# A nanobody against an XRE family transcriptional regulator

How does a binder grip a surface where small nonpolar side chains lie among charged ones and exposed backbone? That is the problem posed by this site on an XRE family transcriptional regulator from Gammaproteobacteria, formed by helices and their neighbouring loops. The binder is a 122-residue nanobody.

Target sequence, possibly one domain of the protein: MHPADIKAALEKANSNQLEIARLCKVSDSCVNHIIYGRSTSRRIADVIAAKTGLPLSQLWPGRYEKTPRQAA

Starting nanobody: QVQLVETGGGLVQAGGSLRLSCAASGNTSGIDTMGWYRQAPGKQRELVAAINSRGSTNYADSVQGRFTISRDNAKNAVYLQMNSLTPEDTAVYFCNAKAIFVGRRITVENYWGQGTQVTVSS

The predicted pose of the binder on its target:
Amino acid sequence: MHPADIKAALEKANSNQLEIARLCKVSDSCVNHIIYGRSTSRRIADVIAAKTGLPLSQLWPGRYEKTPRQAA
Amino acid sequence: QVQLVETGGGLVQAGGSLRLSCAASGNTSGIDTMGWYRQAPGKQRELVAAINSRGSTNYADSVQGRFTISRDNAKNAVYLQMNSLTPEDTAVYFCNAKAIFVGRRITVENYWGQGTQVTVSS
């Protein structure tokens, strides 16, 4: 997905980057890097997937492959 | 641990309807998103529909307008009303629940049901 579409998916889910940062106890910049695919964190990515209801393979194709959580 | 129990699968004629149900039991605190995935023979498991604790929904394009996901938060149950079924909807349907646990470090656990067969004949 395009980073703008990921942000929109969070907004539609009544969430946002700031909430994800607060839940994960990381900076807003850190979450932004994960959304833009500039860095990886399965922990943060899983929270975004849980909030949006979208699988990791749709959010970030090819990024989090070879783990059981990609199927969700 | 969370257990997911699915009901409502079966055989149905094209154009028909089915309603799937899934109830979560066990340590259901922390469940945020529940949903349905499906897997047809020779294909990867795909998202069908998801609903979060606030009622926000997502649908696969192939089912938009035909399927409706709903949720009973008090029962930790999720339902999928499937209308206008076609043979392309034939698959094993899996209930999924995603739990977010806030502690010293946040974690996400995925729980899956055993799957229920839906077969749509022409």

Residues are numbered sequentially along each chain, not by an antibody scheme. All structures and binding changes here come from computation, with nothing measured in the lab. Each variant is built on the running best, initially the starting nanobody, and compared with it. Mutations are always in the binder.

1. Arg54→Leu and Ser56→Arg in CDR2, with Gly103→Phe in CDR3, are predicted to weaken binding greatly. Originally, Arg54 hydrogen-bonds to the backbone of target Asn14 and forms a salt bridge with target Glu19, Ser56 bonds to the backbone of target Lys12, and Gly103 grazes target Lys25. Lost polar contacts or added bulk could be responsible, but the variant cannot be placed reliably on the target.

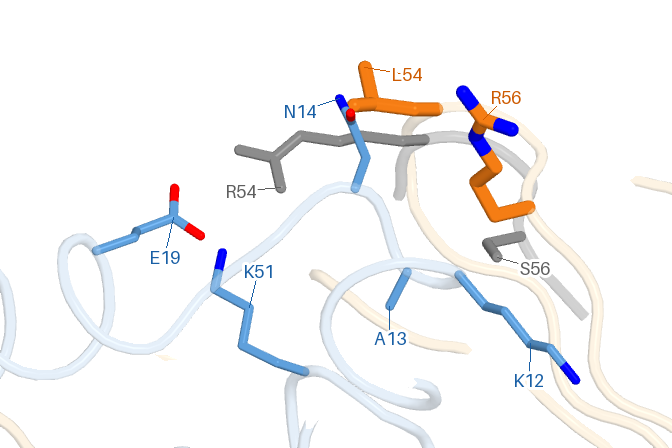
Arg54→Leu and Ser56→Arg near target Lys12, Asn14 and Glu19, with old side chains gray, new ones orange and target residues blue. Throughout, dashed lines are the polar contacts of just the one model drawn; the description keeps to bonds found in a majority of the models.

2. With Gly103→Thr and Ile106→Asp in CDR3, predicted binding weakens. Ile106 lies against target Leu23, Cys24, Arg43 and Val47, a mostly nonpolar patch where a carboxylate would be costly to bury. That is only a plausible cause, since the variant's placement is uncertain and the peripheral Gly103 changes too.

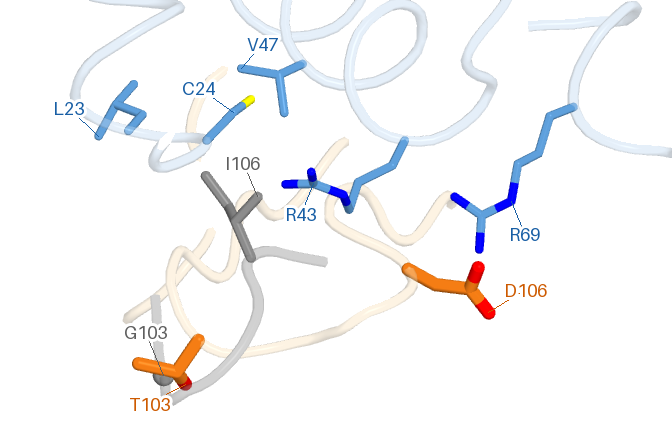
Ile106→Asp and Gly103→Thr, overlaid on the earlier pose, near target Leu23, Cys24, Arg43 and Val47.

3. Arg54→Lys with Ile106→Val is predicted to strengthen binding. Lys54 keeps the packing and backbone hydrogen bond at target Asn14 but lacks the salt bridge to target Glu19, which therefore seems dispensable. Val106 reaches the same patch as isoleucine with one carbon fewer. The contacts do not reveal which mutation helps, and both enter the running best.

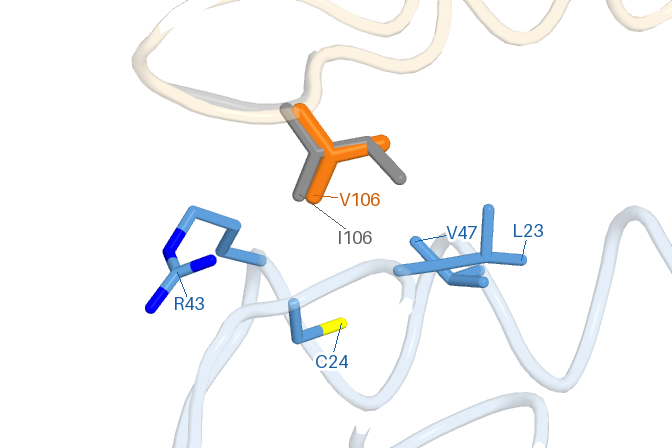
Ile106→Val beside target Leu23, Cys24, Arg43 and Val47.

4. Thr33→Ser in CDR1 strengthens predicted binding and is carried forward. Serine keeps the hydrogen bond to the backbone of target Ala50 while giving up threonine's packing on target Gly53, and binder Lys98 gains contact with target Ala49. Removing the methyl group may let the surfaces settle closer together.

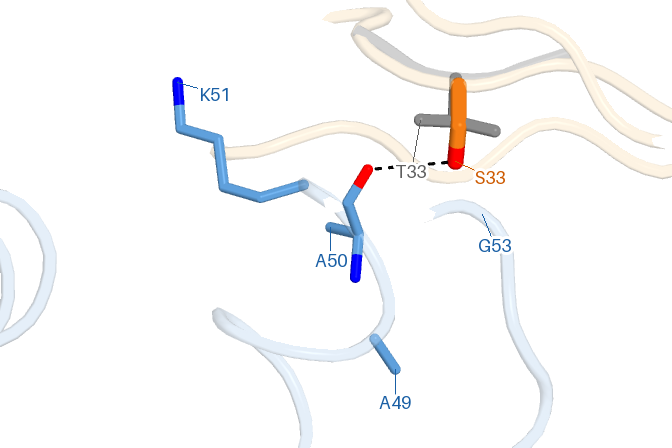
Thr33→Ser beside target Ala49, Ala50, Lys51 and Gly53.

5. Combining Asn58→His in CDR2 with Glu109→Arg in CDR3 is predicted to weaken binding sharply. Histidine keeps asparagine's contact with target Leu54 and reaches target Ala9, but loses the hydrogen bond to the backbone of target Thr52. Binder Asn52 also loses its backbone partner at target Lys51. Neither residue at 109 touches the target steadily, although reversing a charge could act at a distance.

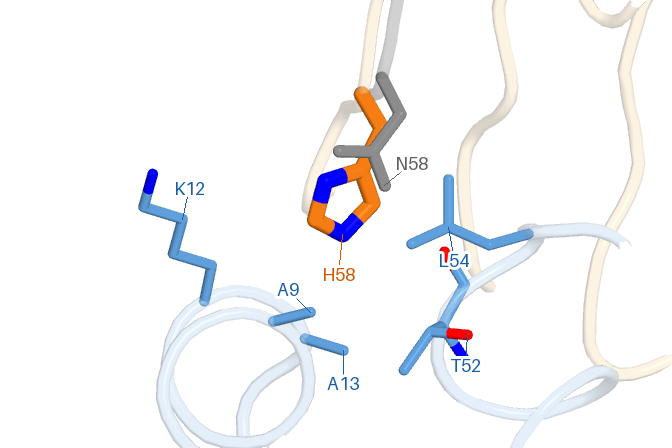
Asn58→His near target Ala9, Thr52 and Leu54.

6. For Ser56→Gly, the prediction is weaker binding. The hydrogen bond to the backbone of target Lys12 disappears, and glycine only brushes that stretch of the target. New contacts by binder Asp32, Asn52 and Lys54 apparently do not make up for the missing side chain or a more flexible CDR2.

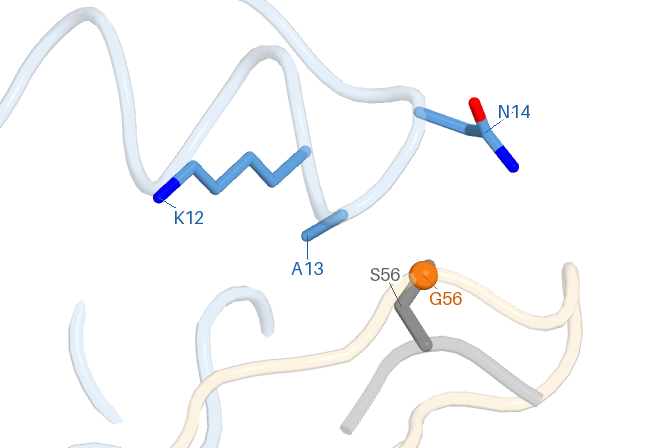
Ser56→Gly beside target Lys12, Ala13 and Asn14.

7. Val108→His in CDR3 brings a large drop in predicted binding. Valine rests on target Asp46, Val47 and Ala50, whereas histidine touches only Asp46. A compact, branched hydrocarbon seems to fit this helix face better than a larger polar ring.

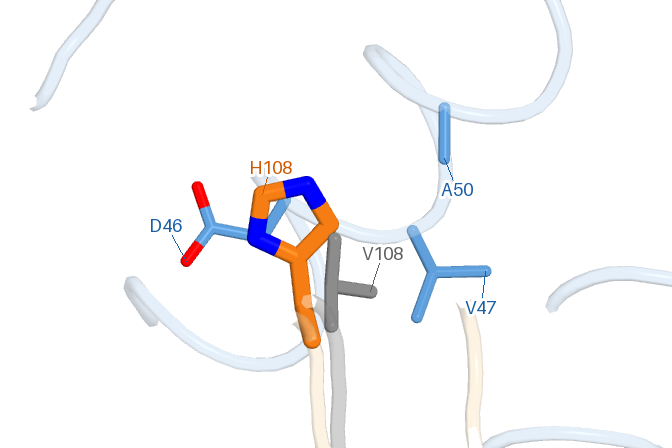
Val108→His against target Asp46, Val47 and Ala50.

8. Ala50→His in CDR2 together with Val108→Leu is predicted to weaken binding severely. Binder Ala50 sits against target Gly53, where the close approach probably leaves little room for a ring. Leucine keeps position 108 nonpolar but changes its size and branching. No dependable structure emerges to separate these effects.

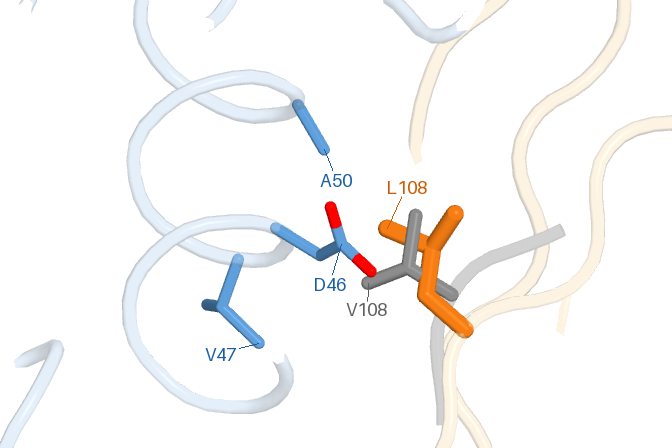
Val108→Leu near target Asp46, Val47 and Ala50.

9. Asn58→Leu is predicted to weaken binding. Leucine still packs on target Leu54 but cannot hydrogen-bond to the backbone of target Thr52, and binder Val106 loses target Leu23. Binder Lys54 gains a salt bridge with target Glu19 without rescuing the variant. Hydrophobic contact alone appears insufficient at position 58.

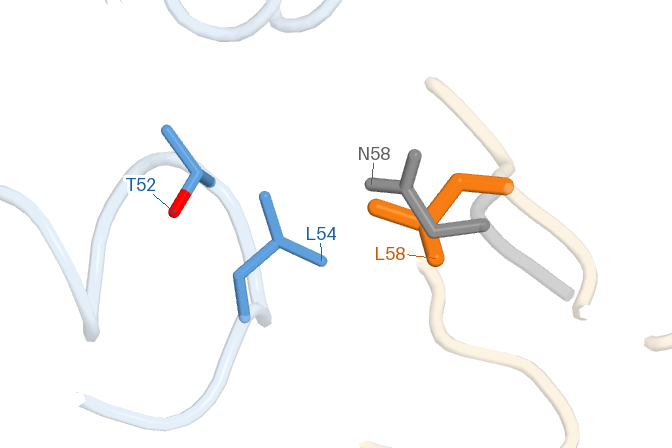
Asn58→Leu beside target Thr52 and Leu54.

10. Asp32→Gln in CDR1, with Asn52→Thr and Asn58→His in CDR2, strengthens predicted binding, and all three join the running best. Gln32 replaces a salt bridge to target Lys51 with a hydrogen bond and packs on target Ala50 and Lys51. Binder Thr52 trades asparagine's backbone hydrogen bonds for packing on target Ala13 and Thr52. His58 keeps target Leu54 but loses the bond to target Thr52, while binder Ser56 switches from bonding to packing on target Lys12. Better shape fit may offset the lost polar contacts, though no single mutation can be credited. His58 also appears in variant 5, so its effect evidently needs to be read alongside the accompanying mutations.

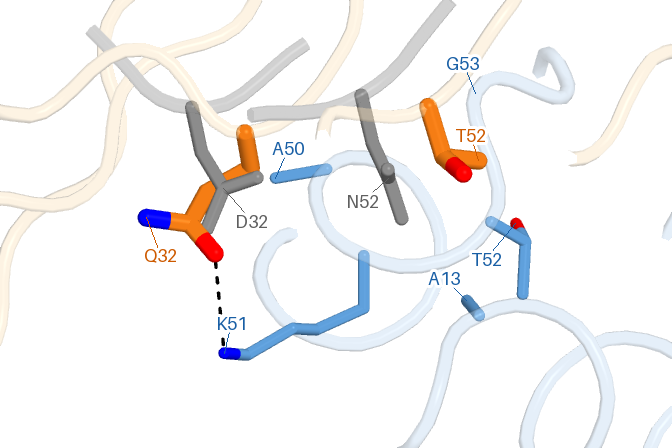
Asn52→Thr and Asp32→Gln near target Ala13, Ala50, Lys51 and Thr52.

11. Introducing Ser33→Trp and Val108→Tyr weakens predicted binding greatly. Ser33 bonds to the backbone of target Ala50, and Val108 now rests on target Asp46 and Val47. Aromatic rings may crowd both positions against this helix, but the modelled complex is too uncertain to show it.

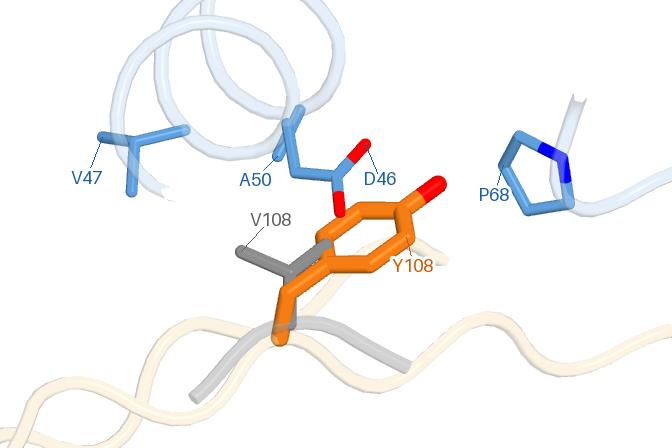
Val108→Tyr near target Asp46, Val47 and Ala50.

12. Ser33→Arg alone is predicted to weaken binding drastically, and no reliable arrangement of the complex is found. A long, charged side chain replaces the small hydroxyl that reaches the backbone of target Ala50. Together with variant 4, this suggests that space at position 33 is tight.

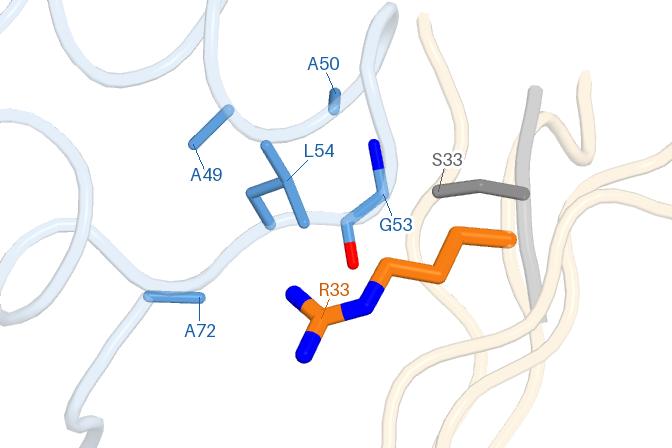
Ser33→Arg near target Ala49, Ala50 and Gly53.

13. After Lys98→Ile in CDR3, predicted binding is much weaker. Lysine packs on target Ala49 and Ala50, but isoleucine reaches only Ala50. Binder Tyr37 also loses target Pro55, although binder His58 gains a backbone hydrogen bond at target Thr52. Lysine's long, flexible chain may cover this surface in a way that a shorter, branched one cannot.

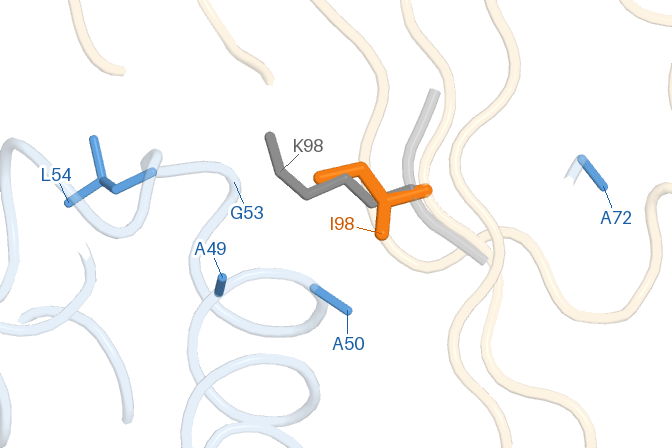
Lys98→Ile near target Ala49, Ala50 and Gly53.

14. Ser33→Gly with Val106→Phe is predicted to weaken binding substantially. Gly33 still bonds to target Ala50, now backbone to backbone. Val106 touches only target Cys24 in the running best, and phenylalanine extends this to target Arg43 and Val47, while binder Lys54 loses target Ala13. The contacts do not readily explain the loss, and touching more residues need not mean fitting better.

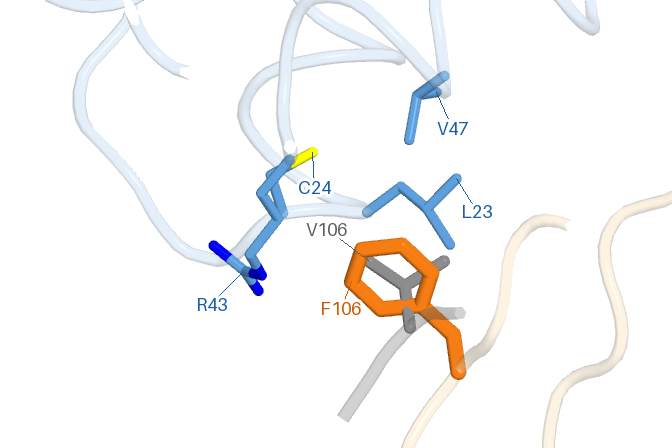
Val106→Phe against target Leu23, Cys24, Arg43 and Val47.

15. Gln32→Lys, Lys98→Tyr and Val102→Ile together produce a steep fall in predicted binding. Lysine at 32 would put a positive charge beside target Lys51, glutamine's hydrogen-bond partner, and tyrosine at 98 would bring a ring against target Ala49 and Ala50. Val102, in CDR3, only skims target Leu23. Repulsion and crowding remain guesses without a trustworthy structure.

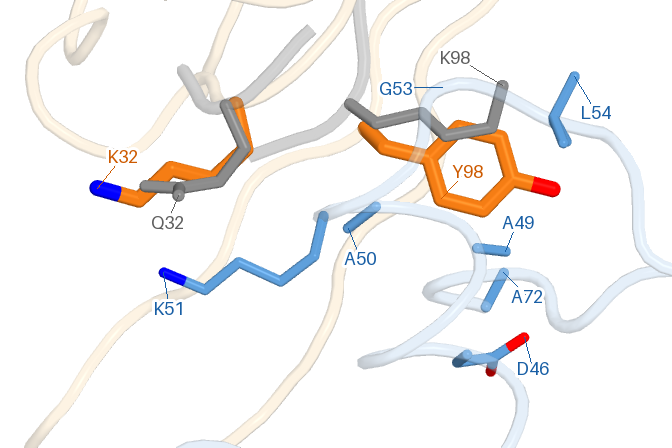
Lys98→Tyr and Gln32→Lys near target Ala49, Ala50 and Lys51.

16. The pair Val106→Asn and Val108→Trp is predicted to weaken binding markedly. Asn106 exchanges packing on target Cys24 for a hydrogen bond to the backbone of target Leu23. Trp108 keeps target Asp46 and Val47 and adds target Arg43. These gains may not repay the cost of placing an amide on a nonpolar patch or accommodating an indole.

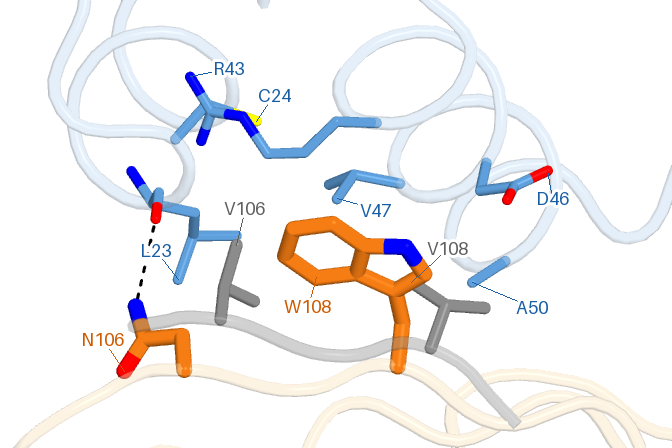
Val108→Trp and Val106→Asn near target Leu23, Cys24, Arg43, Asp46 and Val47.

17. Gln32→Asp, Ser33→Thr and Val106→Ile, all returns to starting residues, greatly weaken predicted binding. Asp32 recovers the salt bridge to target Lys51, Thr33 adds packing on target Lys51 and Gly53, and Ile106 spreads onto target Leu23 and Val47. In CDR2, however, binder Thr52 loses target Thr52 and binder Lys54 loses target Ala13. The extra bulk may shift the nanobody, consistent with variant 4, but the mutations cannot be separated.

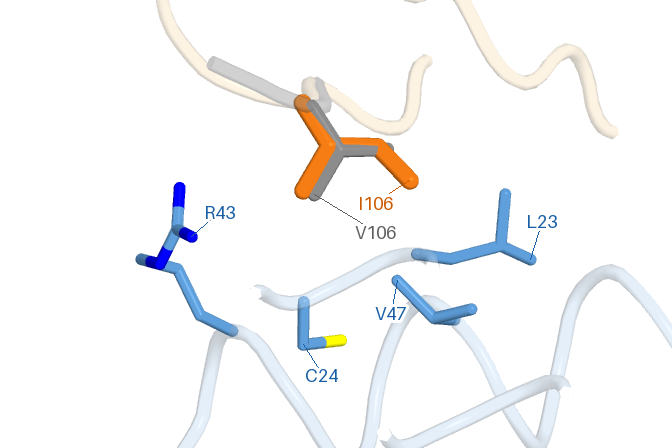
Val106→Ile beside target Leu23, Cys24, Arg43 and Val47.

18. Thr52→Ser in CDR2 with Asn110→Ile in CDR3 leaves predicted binding essentially unchanged, so the running best stands. Serine keeps target Ala13 but loses target Thr52. Isoleucine packs on target Ala72, which asparagine merely grazes, and binder Ser56 regains its backbone bond at target Lys12. Both mutations may be neutral, or their effects may cancel.

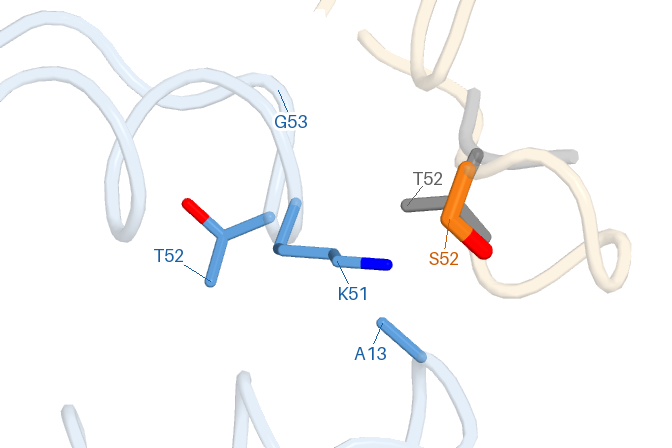
Thr52→Ser near target Ala13, Lys51 and Thr52.

19. Lys98→Trp, Val106→Met and Val108→Trp, all in CDR3, are predicted to weaken binding heavily. The original residues rest on target Ala49 and Ala50, on target Cys24, and on target Asp46 and Val47, respectively. Enlarging them all probably overfills the interface, though the variant's position on the target is unresolved.

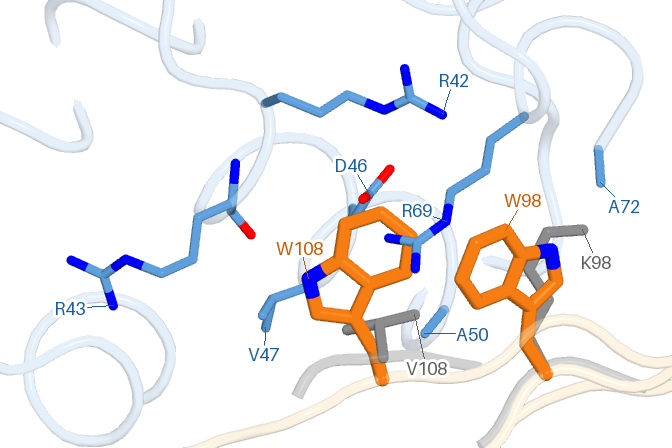
Val108→Trp and Lys98→Trp, overlaid on the earlier pose, near target Arg43, Asp46, Val47 and Ala50.

The best design overall is variant 10, which carries Asp32→Gln, Thr33→Ser, Asn52→Thr, Arg54→Lys, Asn58→His and Ile106→Val. Its interface is modelled with confidence, and it is predicted to bind far more strongly than the starting nanobody.

Final sequence: QVQLVETGGGLVQAGGSLRLSCAASGNTSGIQSMGWYRQAPGKQRELVAAITSKGSTHYADSVQGRFTISRDNAKNAVYLQMNSLTPEDTAVYFCNAKAIFVGRRVTVENYWGQGTQVTVSS

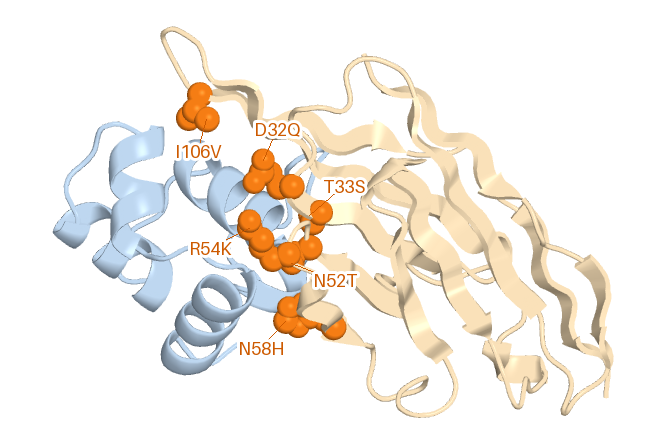
The final complex, with the target pale blue, the binder pale orange and side chains that differ from the start as orange spheres.

The predictions favor a close fit around the target helix bearing Asp46, Val47, Ala49, Ala50 and Lys51. On the binder, that means a small hydroxyl at 33, a long, flexible lysine at 98 and a compact valine at 108, each supported by a single mutation. Binder Gln32 and Ile100 also lie on this helix, while Val106 supplies a small nonpolar contact with target Cys24.

In CDR2, the favored combination is Ala50 against target Gly53, threonine or perhaps serine at 52, Lys54 and Ser56 along target Lys12 to Asn14, and His58 on target Leu54. Apart from serine over glycine at 56, these choices rest on combined mutations. The binder's framework residues Tyr37, Leu47 and Trp112, never varied, cover target Pro55 and Ala72.

The predictions argue against bulky replacements at binder positions 33, 98 and 108, glycine at 56, leucine at 58 and, less certainly, polar groups at 106. They favor side chains sized to the surface, even at the cost of a salt bridge or some additional contact.